Mutations in a minibinder against Mycobacterium tuberculosis deazaflavin-dependent nitroreductase

The starting design was a 90-residue minibinder whose three helices lay against the N-terminal helical region of the deazaflavin-dependent nitroreductase of Mycobacterium tuberculosis, with a long tail running across neighboring loops. All structures and binding effects described here were computed, and none was measured.

Target sequence: MPKSPPRFLNSPLSDFFIKWMSRINTWMYRRNDGEGLGGTFQKIPVALLTTTGRKTGQPRVNPLYFLRDGGRVIVAASKGGAEKNPMWYLNLKANPKVQVQIKKEVLDLTARDATDEERAEYWPQLVTMYPSYQDYQSWTDRTIPIVVCEP

Starting binder sequence: QALLVSKEVLLEILKLFKADAPAIAAKASPEEVVVFEEFLEEFESKVKNGEIKDDRDLMEFFQEGMKRLMRVFNGGKVFPFPIEMYNDED

Binder helix 3 covered a hydrophobic strip formed by target Phe8, Phe17, Met21, Ile24 and Met28, flanked by helices 1 and 2. The tail's acidic end met target Arg60 and Lys79. Each trial mutated the binder and was compared with the best design so far.

Trial 1 introduced L4P/F62L. Leu4, in the N-terminal loop, had hydrogen-bonded through its backbone to target Arg31, and Phe62 in helix 3 had touched target Phe17, Trp20, Met21 and Ile24. The pair came out ahead in the prediction and was kept. Pro4 retained the bond, while Leu62 gave up only Phe17. A stiffer loop or an easier fit for leucine may have helped.

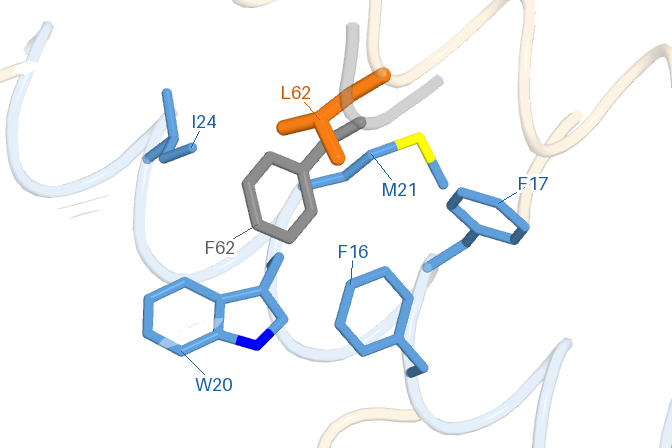
F62L, with the old side chain in gray, the new in orange, and target Phe17, Trp20, Met21 and Ile24 in blue. Only one of the repeated predictions is pictured each time, with dashes for its possible hydrogen bonds; the description keeps to bonds found in a majority of the models.

Trial 2 tested M59L/D90I. Met59 in helix 3 had spanned target Met21, Ile24, Asn25 and Met28, while the terminal Asp90 had bonded to target Thr56 and Arg60. The mutations were predicted to destabilize the complex greatly and were dropped. Leu59 reached only Met28, and Ile90 could not form the Arg60 salt bridge. Losing either methionine's reach or the charge could have been costly.

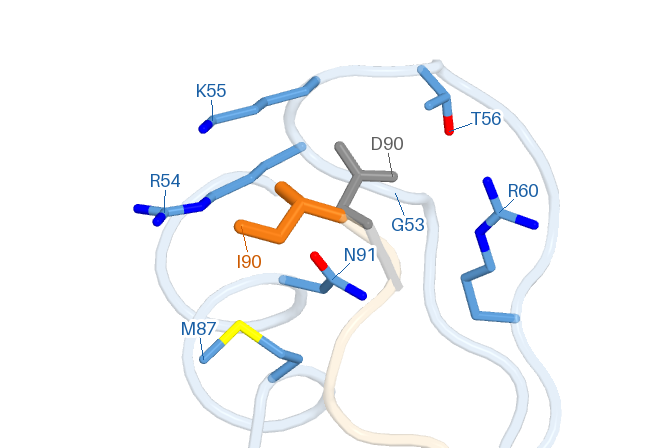
D90I beside target Lys55, Thr56 and Arg60.

In trial 3, P4W/D20Q replaced the proline beside target Arg31 and an aspartate in helix 1 that had touched target Phe16, paired with Lys19 and hydrogen-bonded to Trp20. This variant fell behind in the prediction and was set aside. Trp4 kept its backbone bond, but Gln20 retained only Phe16, and binder Asp55 lost its salt bridge to Arg31. The polar losses may have added up.

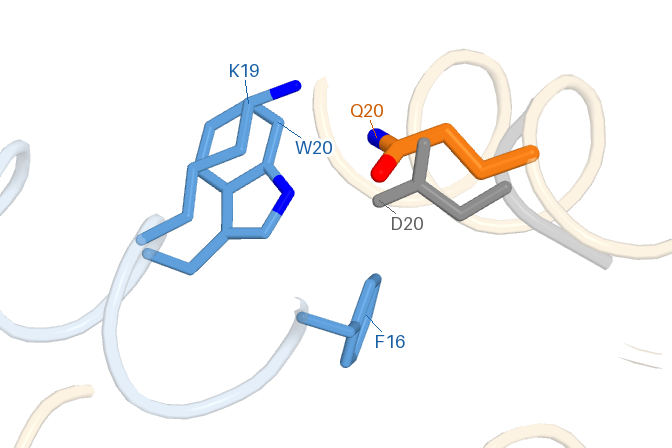
D20Q with target Phe16, Lys19 and Trp20.

Trial 4, M59V/D88F, changed the methionine on the hydrophobic strip and a tail aspartate that had grazed target Met87. It was predicted to be deleterious and was not kept. Phe88 found target Val61 and Asn62, but Val59, like leucine before it, touched only target Met28. Shorter, branched side chains seemed unable to span this surface.

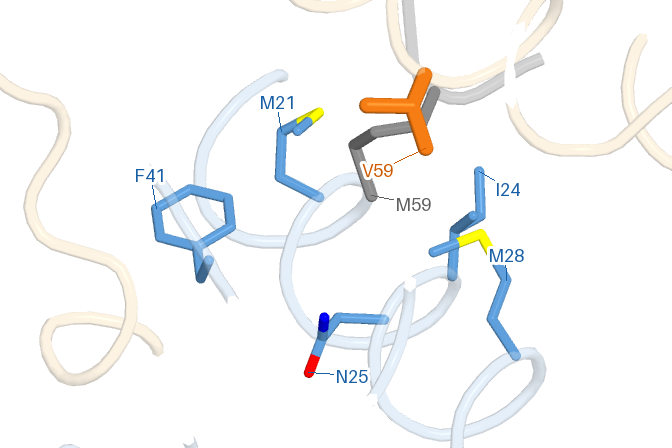
M59V facing target Met21, Ile24, Asn25 and Met28.

Trial 5 made I24W/E89Q. Binder Ile24 in helix 1 had rested on target Phe16, and Glu89 in the tail had only skimmed target Arg60 and Met87. Predicted to destabilize the complex, the pair was discarded. Trp24 added target Asp15, and the Gln89 backbone bonded to Arg60. Binder Asp20 and Phe39 lost Phe16, however, suggesting that the bulky indole disturbed nearby packing.

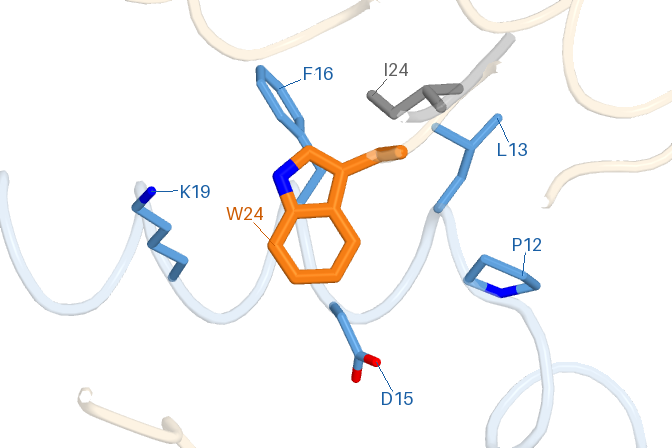
I24W near target Asp15 and Phe16, with the old binder overlaid on the new pose.

In trial 6, D20T/G65W altered the aspartate bonded to target Lys19 and Trp20, and a helix 3 glycine that had scarcely reached target Phe17. The predicted effect was neutral, and neither mutation was retained. Thr20 touched only target Phe16, while Trp65 lay against Phe17. Either the added packing offset the lost polar bonds, or those bonds contributed little.

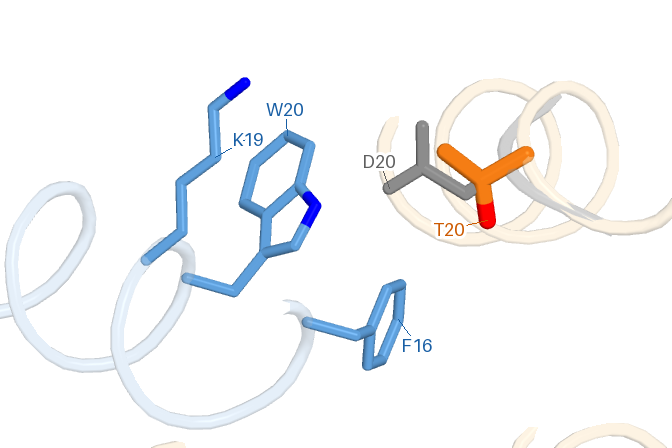
D20T with target Phe16, Lys19 and Trp20.

Trial 7 introduced A28W/M70L. Ala28, in the loop after helix 1, had contacted target Pro12, and Met70 in helix 3 had contacted target Phe8. The variant came out level in the prediction and was not adopted. Leu70 preserved the Phe8 contact and Trp28 added target Leu13, a gain perhaps canceled by lost packing on target Phe16 and Met21.

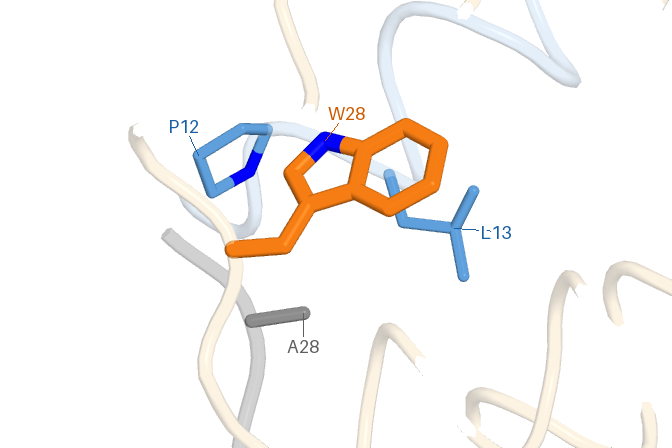
A28W beside target Pro12 and Leu13.

Trial 8 placed P80N/N87D in the tail, where Pro80 had leaned on target Tyr130 and Asn87 had brushed target Met87. It was predicted to be slightly deleterious and was dropped. Asp87 gained a salt bridge to target Lys79, but Asn80 made only glancing contacts, and binder Phe81 lost its backbone bond to Tyr130. Proline may have held this stretch in shape.

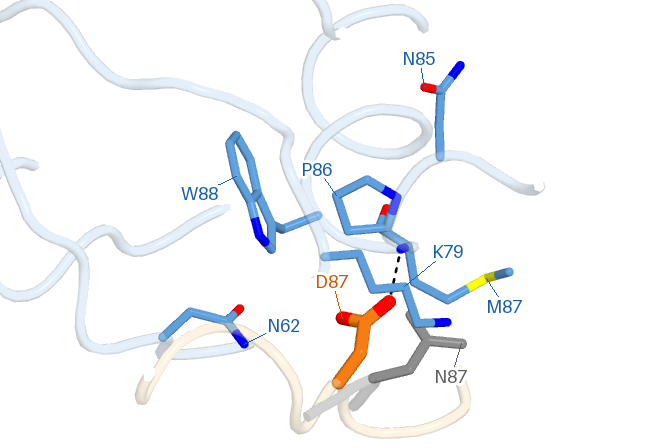
N87D near target Lys79, Pro86 and Met87.

Trial 9 tested F17I/E32F. Binder Phe17 in helix 1 had met target Phe16 and Trp20, and Glu32 in helix 2 had hydrogen-bonded to target Ser11. The pair came out behind in the prediction and was rejected. Ile17 kept only Trp20, while Phe32 traded its bond for target Leu13 and Phe17. Binder Phe36 lost target Leu13 and Phe16, so the new ring may have displaced existing packing.

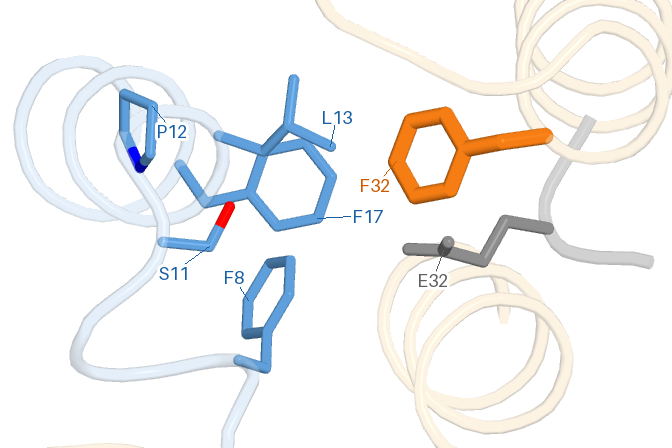
E32F with target Ser11, Leu13 and Phe17.

In trial 10, R56V/I83V changed Arg56 in helix 3, which had touched target Leu37, and Ile83 in the tail, which had sat among target Phe41, Pro63 and Tyr65. A slight destabilization of the complex was predicted, and the pair was not kept. Val56 still reached Leu37, but Val83 lost Pro63, possibly leaving that site underfilled.

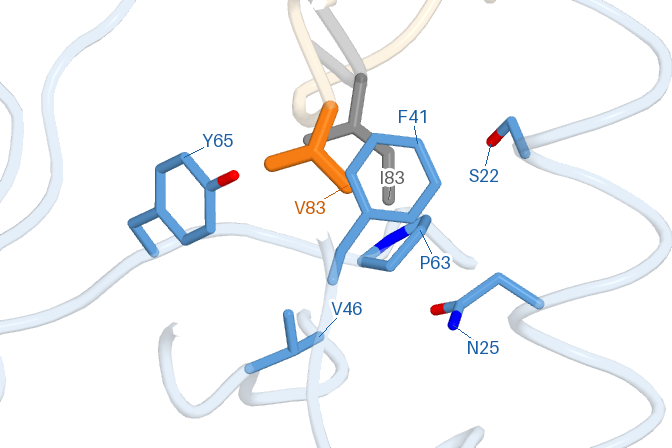
I83V among target Phe41, Pro63 and Tyr65.

Trial 11, P4D/D20S, again replaced the proline next to target Arg31 and the aspartate paired with target Lys19. It was predicted to be neutral, leaving the best design so far unchanged. Asp4 kept the backbone bond, as every residue tried there had. Ser20 contacted only target Phe16, further suggesting that the polar bonds of Asp20 were dispensable.

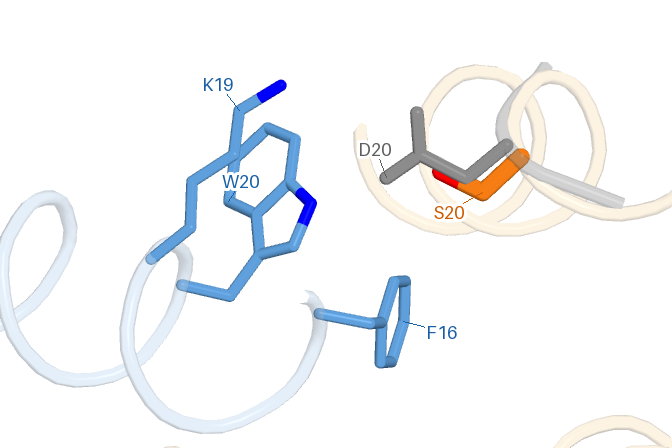
D20S with target Phe16, Lys19 and Trp20.

Trial 12 made D55E/P82S. Asp55 in helix 3 had touched target Met28 and formed a salt bridge with Arg31, while Pro82 in the tail had contacted target Ile18, Gly80 and Tyr136. The mutations were predicted to stabilize the complex and were carried forward. Glu55 kept the same partners, whereas Ser82 lay against target Phe41, Tyr65 and Tyr130 and hydrogen-bonded to Tyr65. A reseated tail could explain the gain, although neither mutation was tested alone.

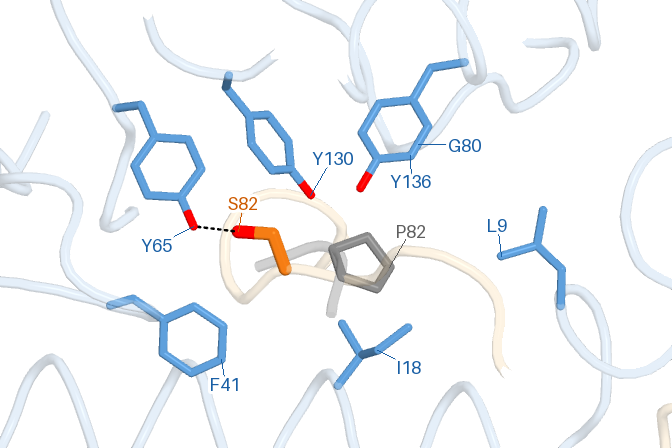
P82S with target Ile18, Phe41, Tyr65 and Tyr130.

Trial 13 introduced D20Y/M66Y. Asp20 had engaged target Phe16, Lys19 and Trp20, and Met66 in helix 3 had nestled among target Phe8, Ser14, Phe17 and Ile18. The prediction put this variant behind, and it was dropped. Tyr20 kept its neighbors without the salt bridge, while Tyr66 exchanged Ser14 and Ile18 for target Met21. A rigid, polar ring may have fitted there less well than flexible methionine.

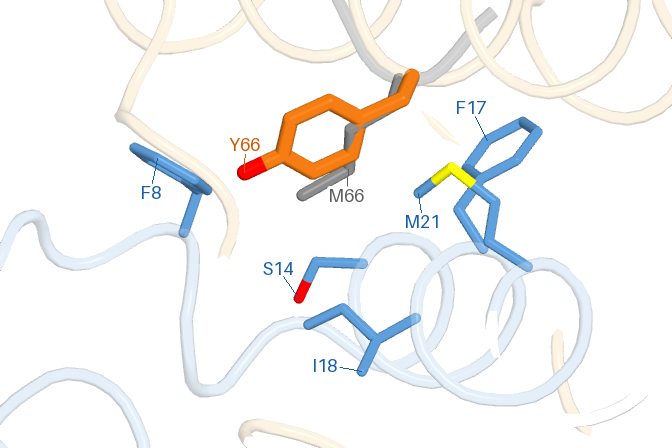
M66Y among target Phe8, Ser14, Phe17, Ile18 and Met21.

In trial 14, D20L/E55V replaced the acids paired with target Lys19 and Arg31. The combination was predicted to be strongly deleterious and was discarded. Leu20 now touched target Pro12, Leu13 and Phe16, and Val55 touched target Ile24, Trp27 and Met28. The binder's N-terminal region lost contacts with Trp27 and Arg31, consistent with a shifted pose. Since position 20 had tolerated uncharged residues, losing the Glu55 salt bridge was a plausible cause, though leucine may also have drawn helix 1 out of place.

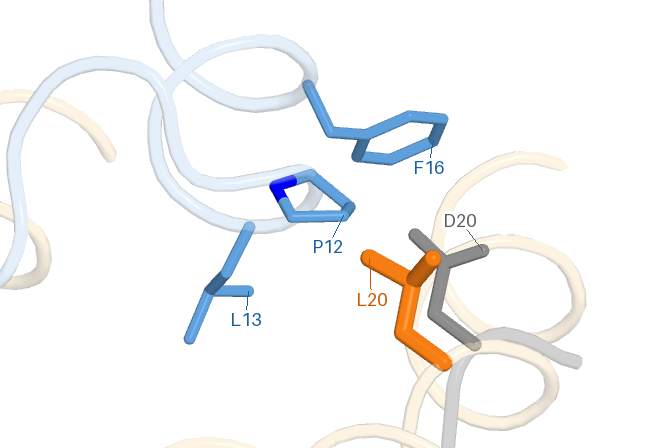
D20L near target Pro12, Leu13 and Phe16, with the old binder overlaid on the new pose.

Trial 15 tested L16G/F73L. Leu16 in helix 1 had rested on target Trp20, while Phe73 in helix 3 had touched target Phe8 and bonded through its backbone to target Arg7. The pair was predicted to be slightly beneficial and was kept. Gly16 hardly reached Trp20, but Leu73 preserved the old contacts and added packing against Arg7. That closer fit may have outweighed glycine's usual cost in a helix.

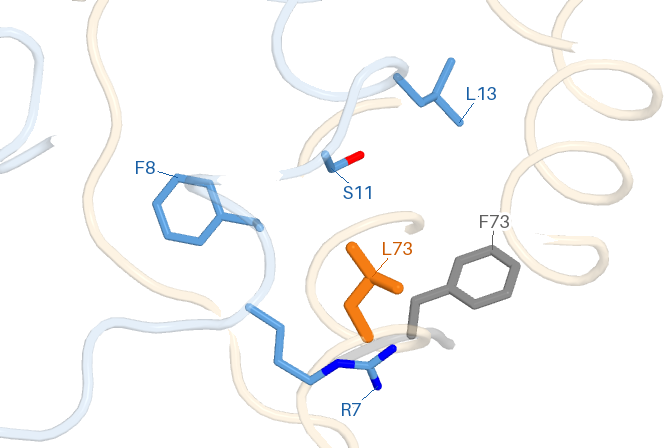
F73L beside target Arg7 and Phe8.

Trial 16 made F61L/I83D. Phe61 in helix 3 had made no lasting contact with the target, whereas Ile83 by then lay against target Met21, Ser22, Asn25, Phe41 and Pro63. The prediction was essentially unchanged, and the pair was not adopted. Leu61 stayed off the interface, and Asp83 lost Pro63 but hydrogen-bonded to Asn25, perhaps a compensation that valine could not offer.

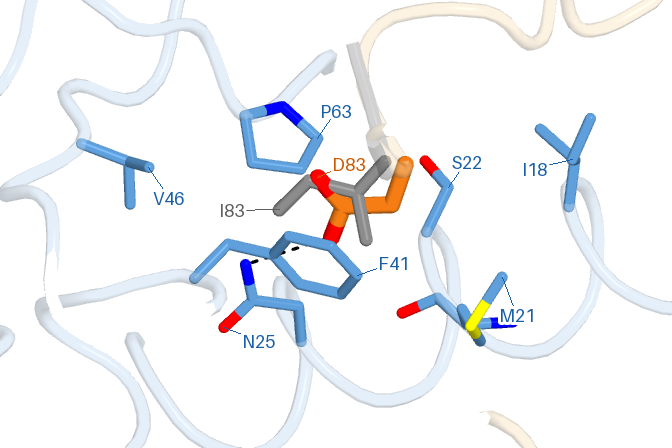
I83D with target Asn25, Phe41 and Pro63.

The best design overall came from trial 15 and carried L4P/L16G/D55E/F62L/F73L/P82S. It came out far ahead of the start in the prediction, with a confidently modelled interface.

Final binder sequence: QALPVSKEVLLEILKGFKADAPAIAAKASPEEVVVFEEFLEEFESKVKNGEIKDERDLMEFLQEGMKRLMRVLNGGKVFPFSIEMYNDED

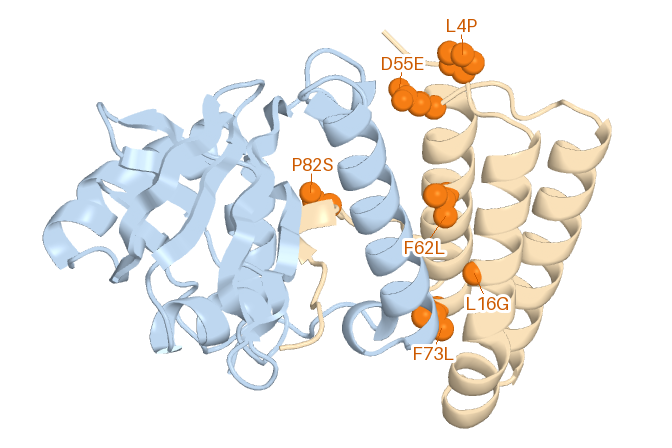
The final complex, with the target in pale blue, the binder in pale orange and the mutated side chains as orange spheres.

Because mutations came in pairs, preferences at single positions remained inferences. Along the target's hydrophobic strip, the predictions favored flexible methionines at binder positions 59 and 66 and leucines at 62 and 73, flanked by an aromatic residue at 17 and a hydrogen-bonding one at 32. They also favored acids at 55 and 90, facing target Arg31 and Arg60, and a tail with proline at 80 and a small hydrogen-bonding residue at 82, beside target Tyr65. Small polar residues were tolerated at binder position 20, and either isoleucine or aspartate at 83. The predictions disfavored variants with shorter, branched residues at binder position 59, hydrophobic replacements at 55 or 90, or bulky rings at 24, 32 or 66.